Side-chain swaps in a minibinder against A7UA95

The target is the protein with UniProt accession A7UA95, possibly a single domain of it.

Target sequence: ASLSLLSISDLVPDLQFIFFWMSNAIEILYFIQQKSPAYMQTIELMDDKAGSKESLLSATISANEEAMTILEEVIMYTFQQCVYYITKTLYVVLPGLLDCNPFGTEPSSEQCRRAAGVCVCAVCVMPEAVRRVVSVFQTTSDLLQQYQVHSEIQSQMFAYLFFFTNVSLFNQLIDKGPARGWFQRSRVLQIQASVKILLDWAKGAGHNHLAQKFFAKFCSTVTILASPPQQLSQMSWKALCAEHPSLKPVQLHRILTQYQLMAELGPLPIWQPSSEDEAYIYRTVDLLESFENH

Starting binder sequence: SKVRITIEVEGPPEVAEILAEVIRWLAEEAGAEEVEVRVEDGRVTITITGLSEELAKYLLELIKRLAEKYGVKVTYEIEEL

This is the structural model for those sequences.
């Protein structure tokens, strides 16, 4: 019973029932919303006897609102159950993105070069770790489509999955990165390439805007760490904050500190935080992100 | 394998009756062959015939959670067809 589920496919039977009931509740909710005006119109056409029409209209509105509230609760509960099972799997597979090498488990880029011509053989290979993450997103998409879940609910689900991915990867990088060597430039470039594979999936699936919005903190972090020293050293603290609004000042400061260590740079005056930000930075409690934050 | 579930809801009549209507709608949307609702003096009995056992069990879990939230008591029986 303590077995962590390593594959989303093991959860599909349970998820199918949850998606089924969620979809049914959504359909009923929208049916009530569309039909309520017609029923109100029927009441309006009734002959009005002193006060009875107002009382019937008020009672009907109250009953519909209560039923819709119950349906919204069913939708919320089933949505939360879907997210719980999906993110449990995602939590297990996401750390692999930080340790895999999308550039180079293939025996020869020369074989790709000869078969496809010159310069095309620098194609990234999808490592198993990346495939496992993409499989979670793809399976979720397939289930949402199979049960014809309303597009707004689909968007909310992927928004949360990108948010969860963002927090998980950011916290792992910040917490474990120094000991694991994840701030070395060659590793950051590998991480950047792995993240690009996931972002390409999101774009192809029609979720690019959700990924841009909810996966921003980790992506900004990788962008900064992958930047050439000549380019990054020309950007002031204020410019970096403006370019990367998803990063809190304490987080940006930590990222720049790690960058300086790995690039063997001394302190740069241009990266000096404002006095307001400097005071905030001395509070380390804000460094990691919460999975439960609203 | 298809089942019949019989659900009794006890509590404030206005809450129990609205909950029963939502349960009826859910069962009908799910393809239940028959749904019967009886209302008696603060007690509502819902009989749902023709859902698979797996669907019925999850529906019962949903109903139990709603009952807790809205302050009604729910008991049920499952019968194989």

All structures here, and all verdicts on whether binding rises, falls or holds, are computed rather than measured.

The L55M/R65L mutant is predicted to bind much worse than the starting binder, which serves as the reference. In the reference's second helix, L55 sits against target F17, F20 and W21, and R65 lies on target Y77. The mutant cannot be placed reliably on the target, and the effects of the two swaps cannot yet be separated.

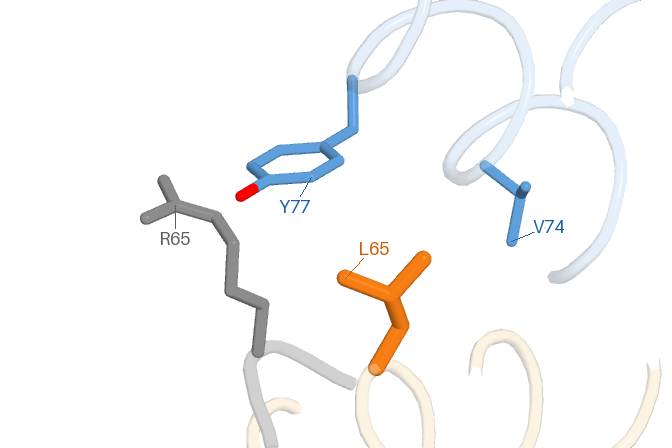
R65L beside target V74 and Y77, with the old side chain in gray, the new one in orange and target residues in blue. Here and below, any dashes link polar atoms that lie close in one sampled model; a bond that most other predictions lack is treated as absent in the text.

The A30M/L55M mutant's modelled grip is far looser than the reference's. Binder A30, in the first helix, meets target F20 and W21, where a long methionine might not fit. That remains a guess, since no dependable pose emerges and L55M is present again.

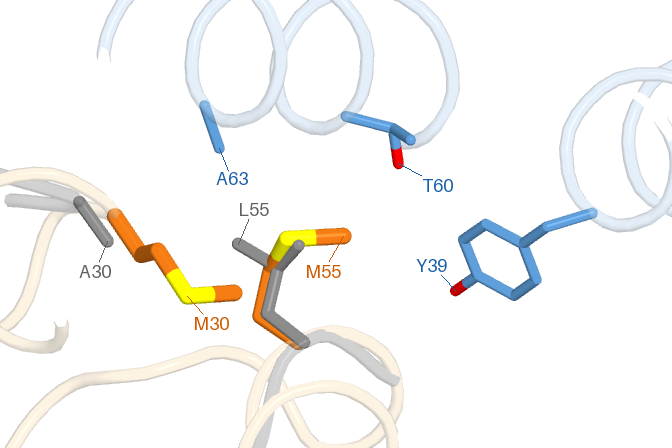
L55M and A30M with target Y39, T60 and A63, the old binder laid onto the new pose.

A single swap is made, L55M, and the computed outcome is a steep decline in binding. The pose again becomes uncertain, so this swap could account for both earlier losses. In this background, flexible methionine may anchor less firmly than leucine on the target's aromatic patch.

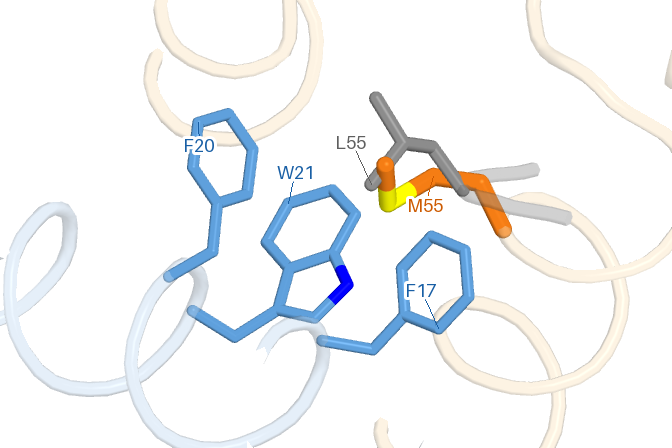
L55M with target F17, F20 and W21.

If R65Y is introduced, binding is expected to improve greatly. Tyrosine keeps arginine's contact with target Y77 and adds a hydrogen bond to target E73. A rigid ring tipped with a hydroxyl plausibly suits this pairing of an aromatic and an acid. Elsewhere, binder L19 reaches target I70, while binder L66 loses target E73. This mutant becomes the reference.

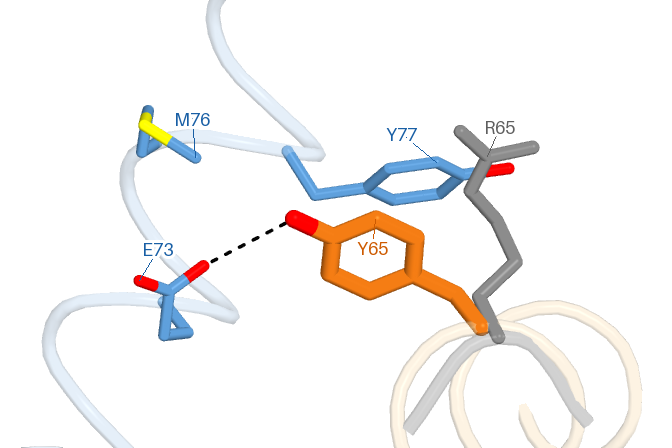
R65Y with target E73, M76 and Y77.

The L55F/L62I mutant is predicted to bind worse. Binder F55 still rests on target F17 and F20, but trades packing against W21 for a backbone hydrogen bond. Binder I62 keeps leucine's contacts with target W21, V74 and Y77 and adds T78. Poorer coverage of the tryptophan may be the cost, though neither swap is isolated.

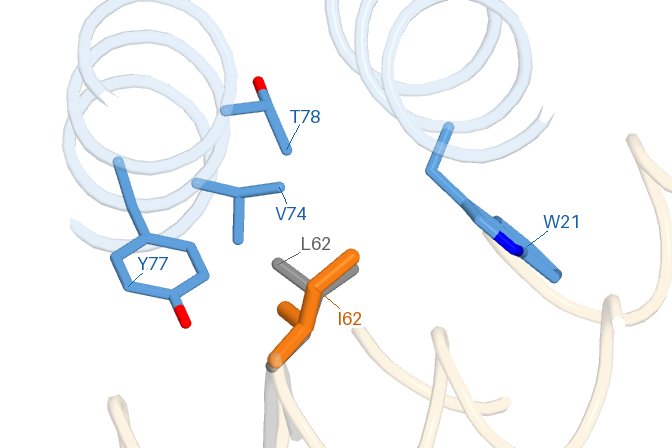
L62I with target W21, V74, Y77 and T78.

The E29Q/L55M/Y65R mutant's computed grip is much looser. Binder E29 lies against target N24 and I28, close to the like charge of E27, so a neutral glutamine might ease repulsion. Any such relief fails to offset the other two swaps, each unfavorable in an earlier comparison, and the binder's placement is unresolved.

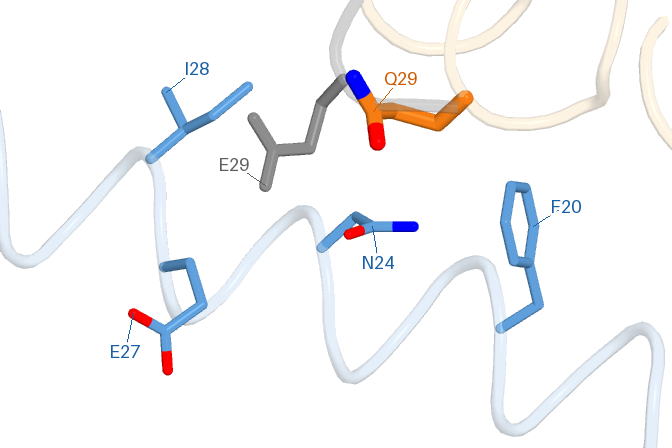
E29Q with target F20, N24, E27 and I28.

The binder receives E29Y/L55M/Y65R, and the predicted outcome is a large decline. Tyrosine also removes the charge at binder position 29 and offers more surface, yet it too fails to make up for the accompanying swaps. Without a trustworthy pose, its own contribution cannot be read.

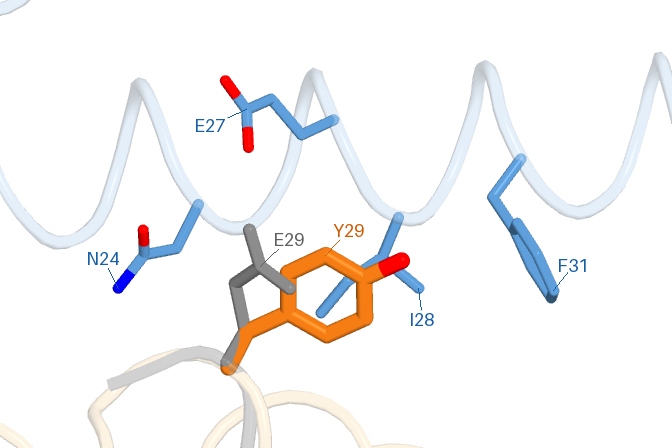
E29Y with target N24, E27, I28 and F31.

If E54R/L55M/Y65R is introduced, binding is expected to stay about the same. Binder E54 touches only target F17, whereas R54 also forms a salt bridge with target D14. Binder M55 now settles on target F17, F20 and W21, and binder R65 pairs with target E73. Only E54R separates this mutant from the poor L55M single mutant, so it earns credit for the recovery, probably by putting a positive charge beside an acid. The R65Y mutant remains the reference.

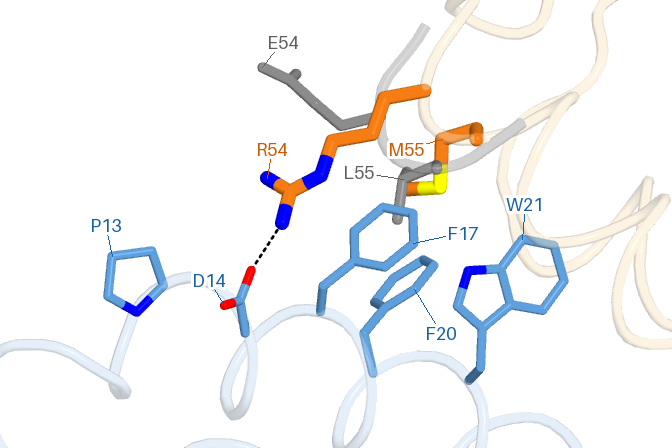
L55M and E54R with target P13, D14, F17, F20 and W21.

The L55F/Y65R mutant is predicted to bind far worse. It gives up the tyrosine that bonds to target E73 and puts a bulkier residue at the aromatic patch. No convincing pose is found, and undoing R65Y could explain the drop by itself.

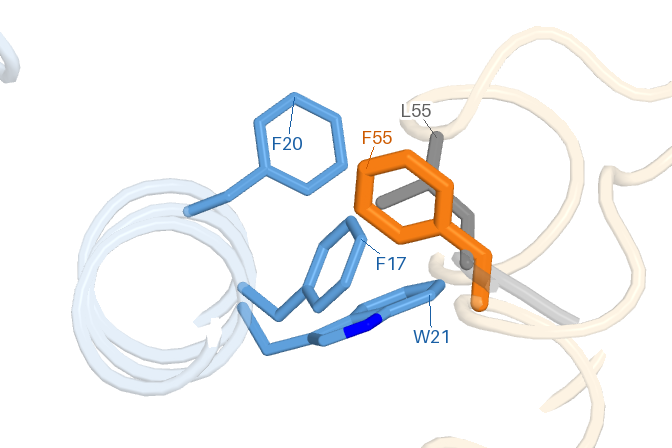
L55F with target F17, F20 and W21.

The E54R/L55M/Y58F/L62I/L81K mutant's modelled grip is tighter than before. The salt bridge from binder R54 to target D14 now coexists with binder Y65, and M55 keeps leucine's aromatic partners. Where binder Y58 meets only target I18, F58 spreads across target F17, I18, W21, Y77 and T78. Binder I62 retains the old contacts, and position 81, in a loop, has no lasting contact either way. The salt bridge and broader nonpolar packing are plausible contributors, but the gain belongs to the set. All five swaps enter the reference.

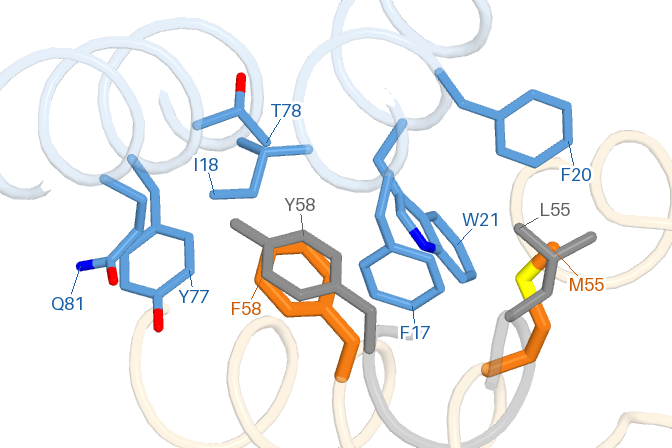
Y58F and L55M with target F17, I18, F20, W21, Y77, T78 and Q81.

The next change is E21L/F58Y, and the computed outcome is an improvement. The restored tyrosine hydrogen-bonds to target D14 and stays on F17 and I18 while leaving W21, Y77 and T78. Binder L26 and L51 regain target W21. Binder position 21 makes no steady contact as either residue, so any benefit from leucine is presumably indirect, perhaps through helix stability or less negative charge near an acidic target. Both swaps are carried forward in the new reference.

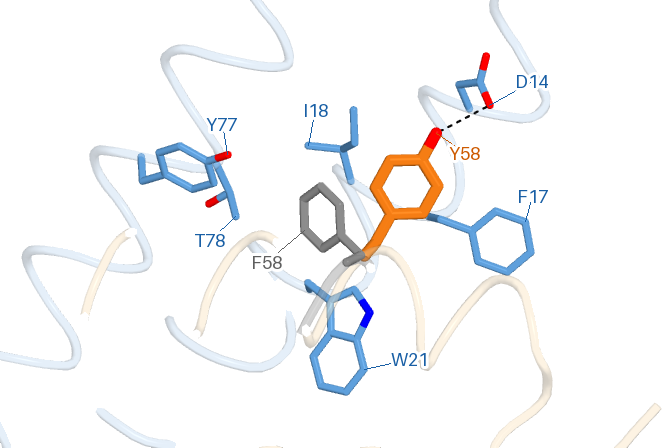
F58Y with target D14, F17, I18, W21, Y77 and T78.

If L21E/Y70F is introduced, binding is expected to weaken sharply. Binder F70 keeps tyrosine's contacts with target I70 and E73 and adds T69, while binder position 21 still has no regular partner. Binder K69 loses its salt bridge to target E73, and binder E29 slips off target I28. These losses may matter, but the contacts do not show which swap is responsible.

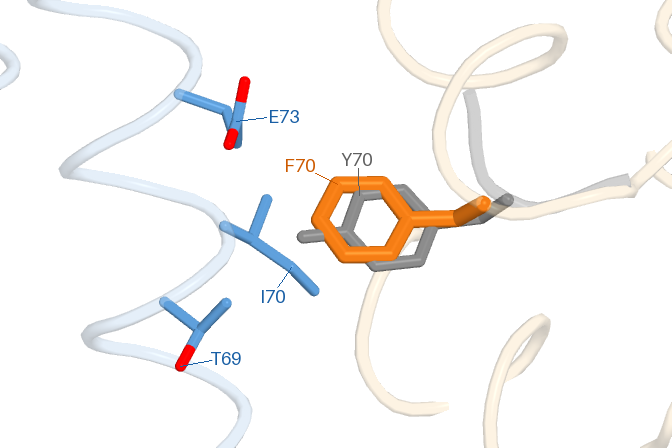
Y70F with target T69, I70 and E73.

The L19M mutant is predicted to bind about as well as the reference. Leucine rests against target I70, whereas methionine only grazes it, and binder M55 loses its packing against target W21. The contact at binder position 19 therefore seems peripheral. The reference keeps leucine.

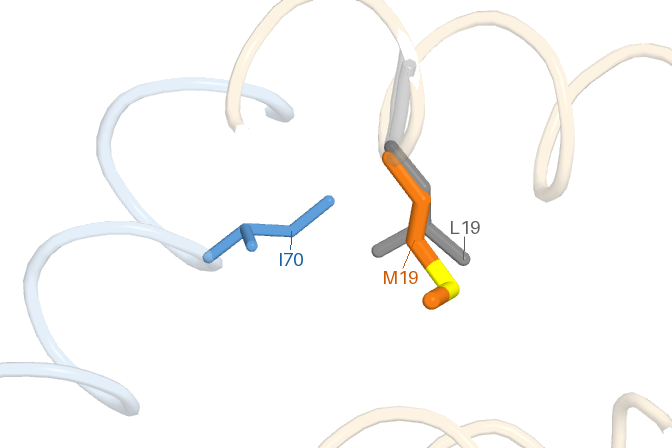
L19M with target I70.

The E29Q/R54V/L59F mutant's modelled grip is looser. Binder Q29 keeps its packing and gains a hydrogen bond to target E27, and binder F59 meets target W21 as leucine does. Binder V54 still touches target F17 but cannot form the salt bridge to D14. That loss is the likeliest cause, given the earlier recovery with E54R, although three swaps change together.

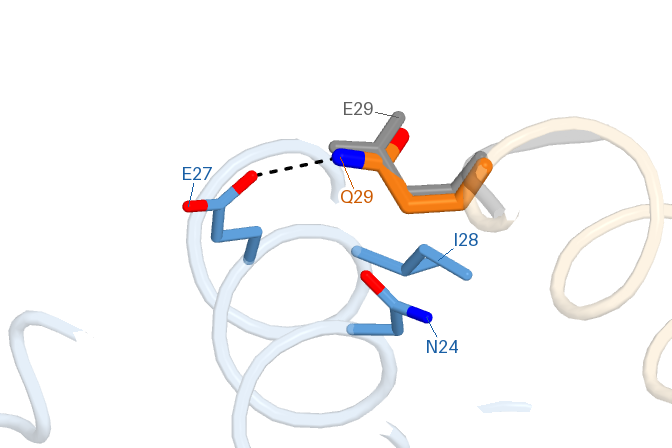
E29Q with target N24, E27 and I28.

The best design overall is the reference reached with E21L/F58Y. It differs from the start by E21L/E54R/L55M/L62I/R65Y/L81K, has a confidently modelled interface and is predicted to bind far better.

Final binder sequence: SKVRITIEVEGPPEVAEILALVIRWLAEEAGAEEVEVRVEDGRVTITITGLSERMAKYLLEIIKYLAEKYGVKVTYEIEEK

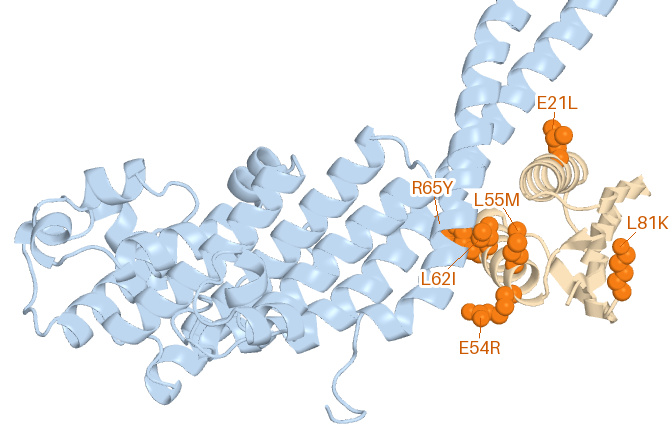
The whole final complex, with the target in pale blue, the binder in pale orange and side chains that differ from the start as orange spheres.

The predictions favor two helices presenting a nonpolar face, edged with partners for the target's acids. On the binder's first helix, I18, V22, W25 and L26 cover a surface that includes target I28, A67, I70 and L71, and small A30 fits against target F20 and W21. On the second, aliphatic side chains at 55, 59, 62 and 66 cover target F17, F20, W21 and V74.

The best-supported choices are tyrosine at binder position 65, facing target E73 and Y77, and arginine at 54, facing target D14. Binder L21, Y58, K69 and Y70 are also favored, on less direct evidence. The predictions argue against giving up Y65 or R54, and against methionine at 55 without R54 beside it. Methionine at 30 and phenylalanine at 55, 59 or 70 deserve caution, as each appears only in combinations computed to bind worse.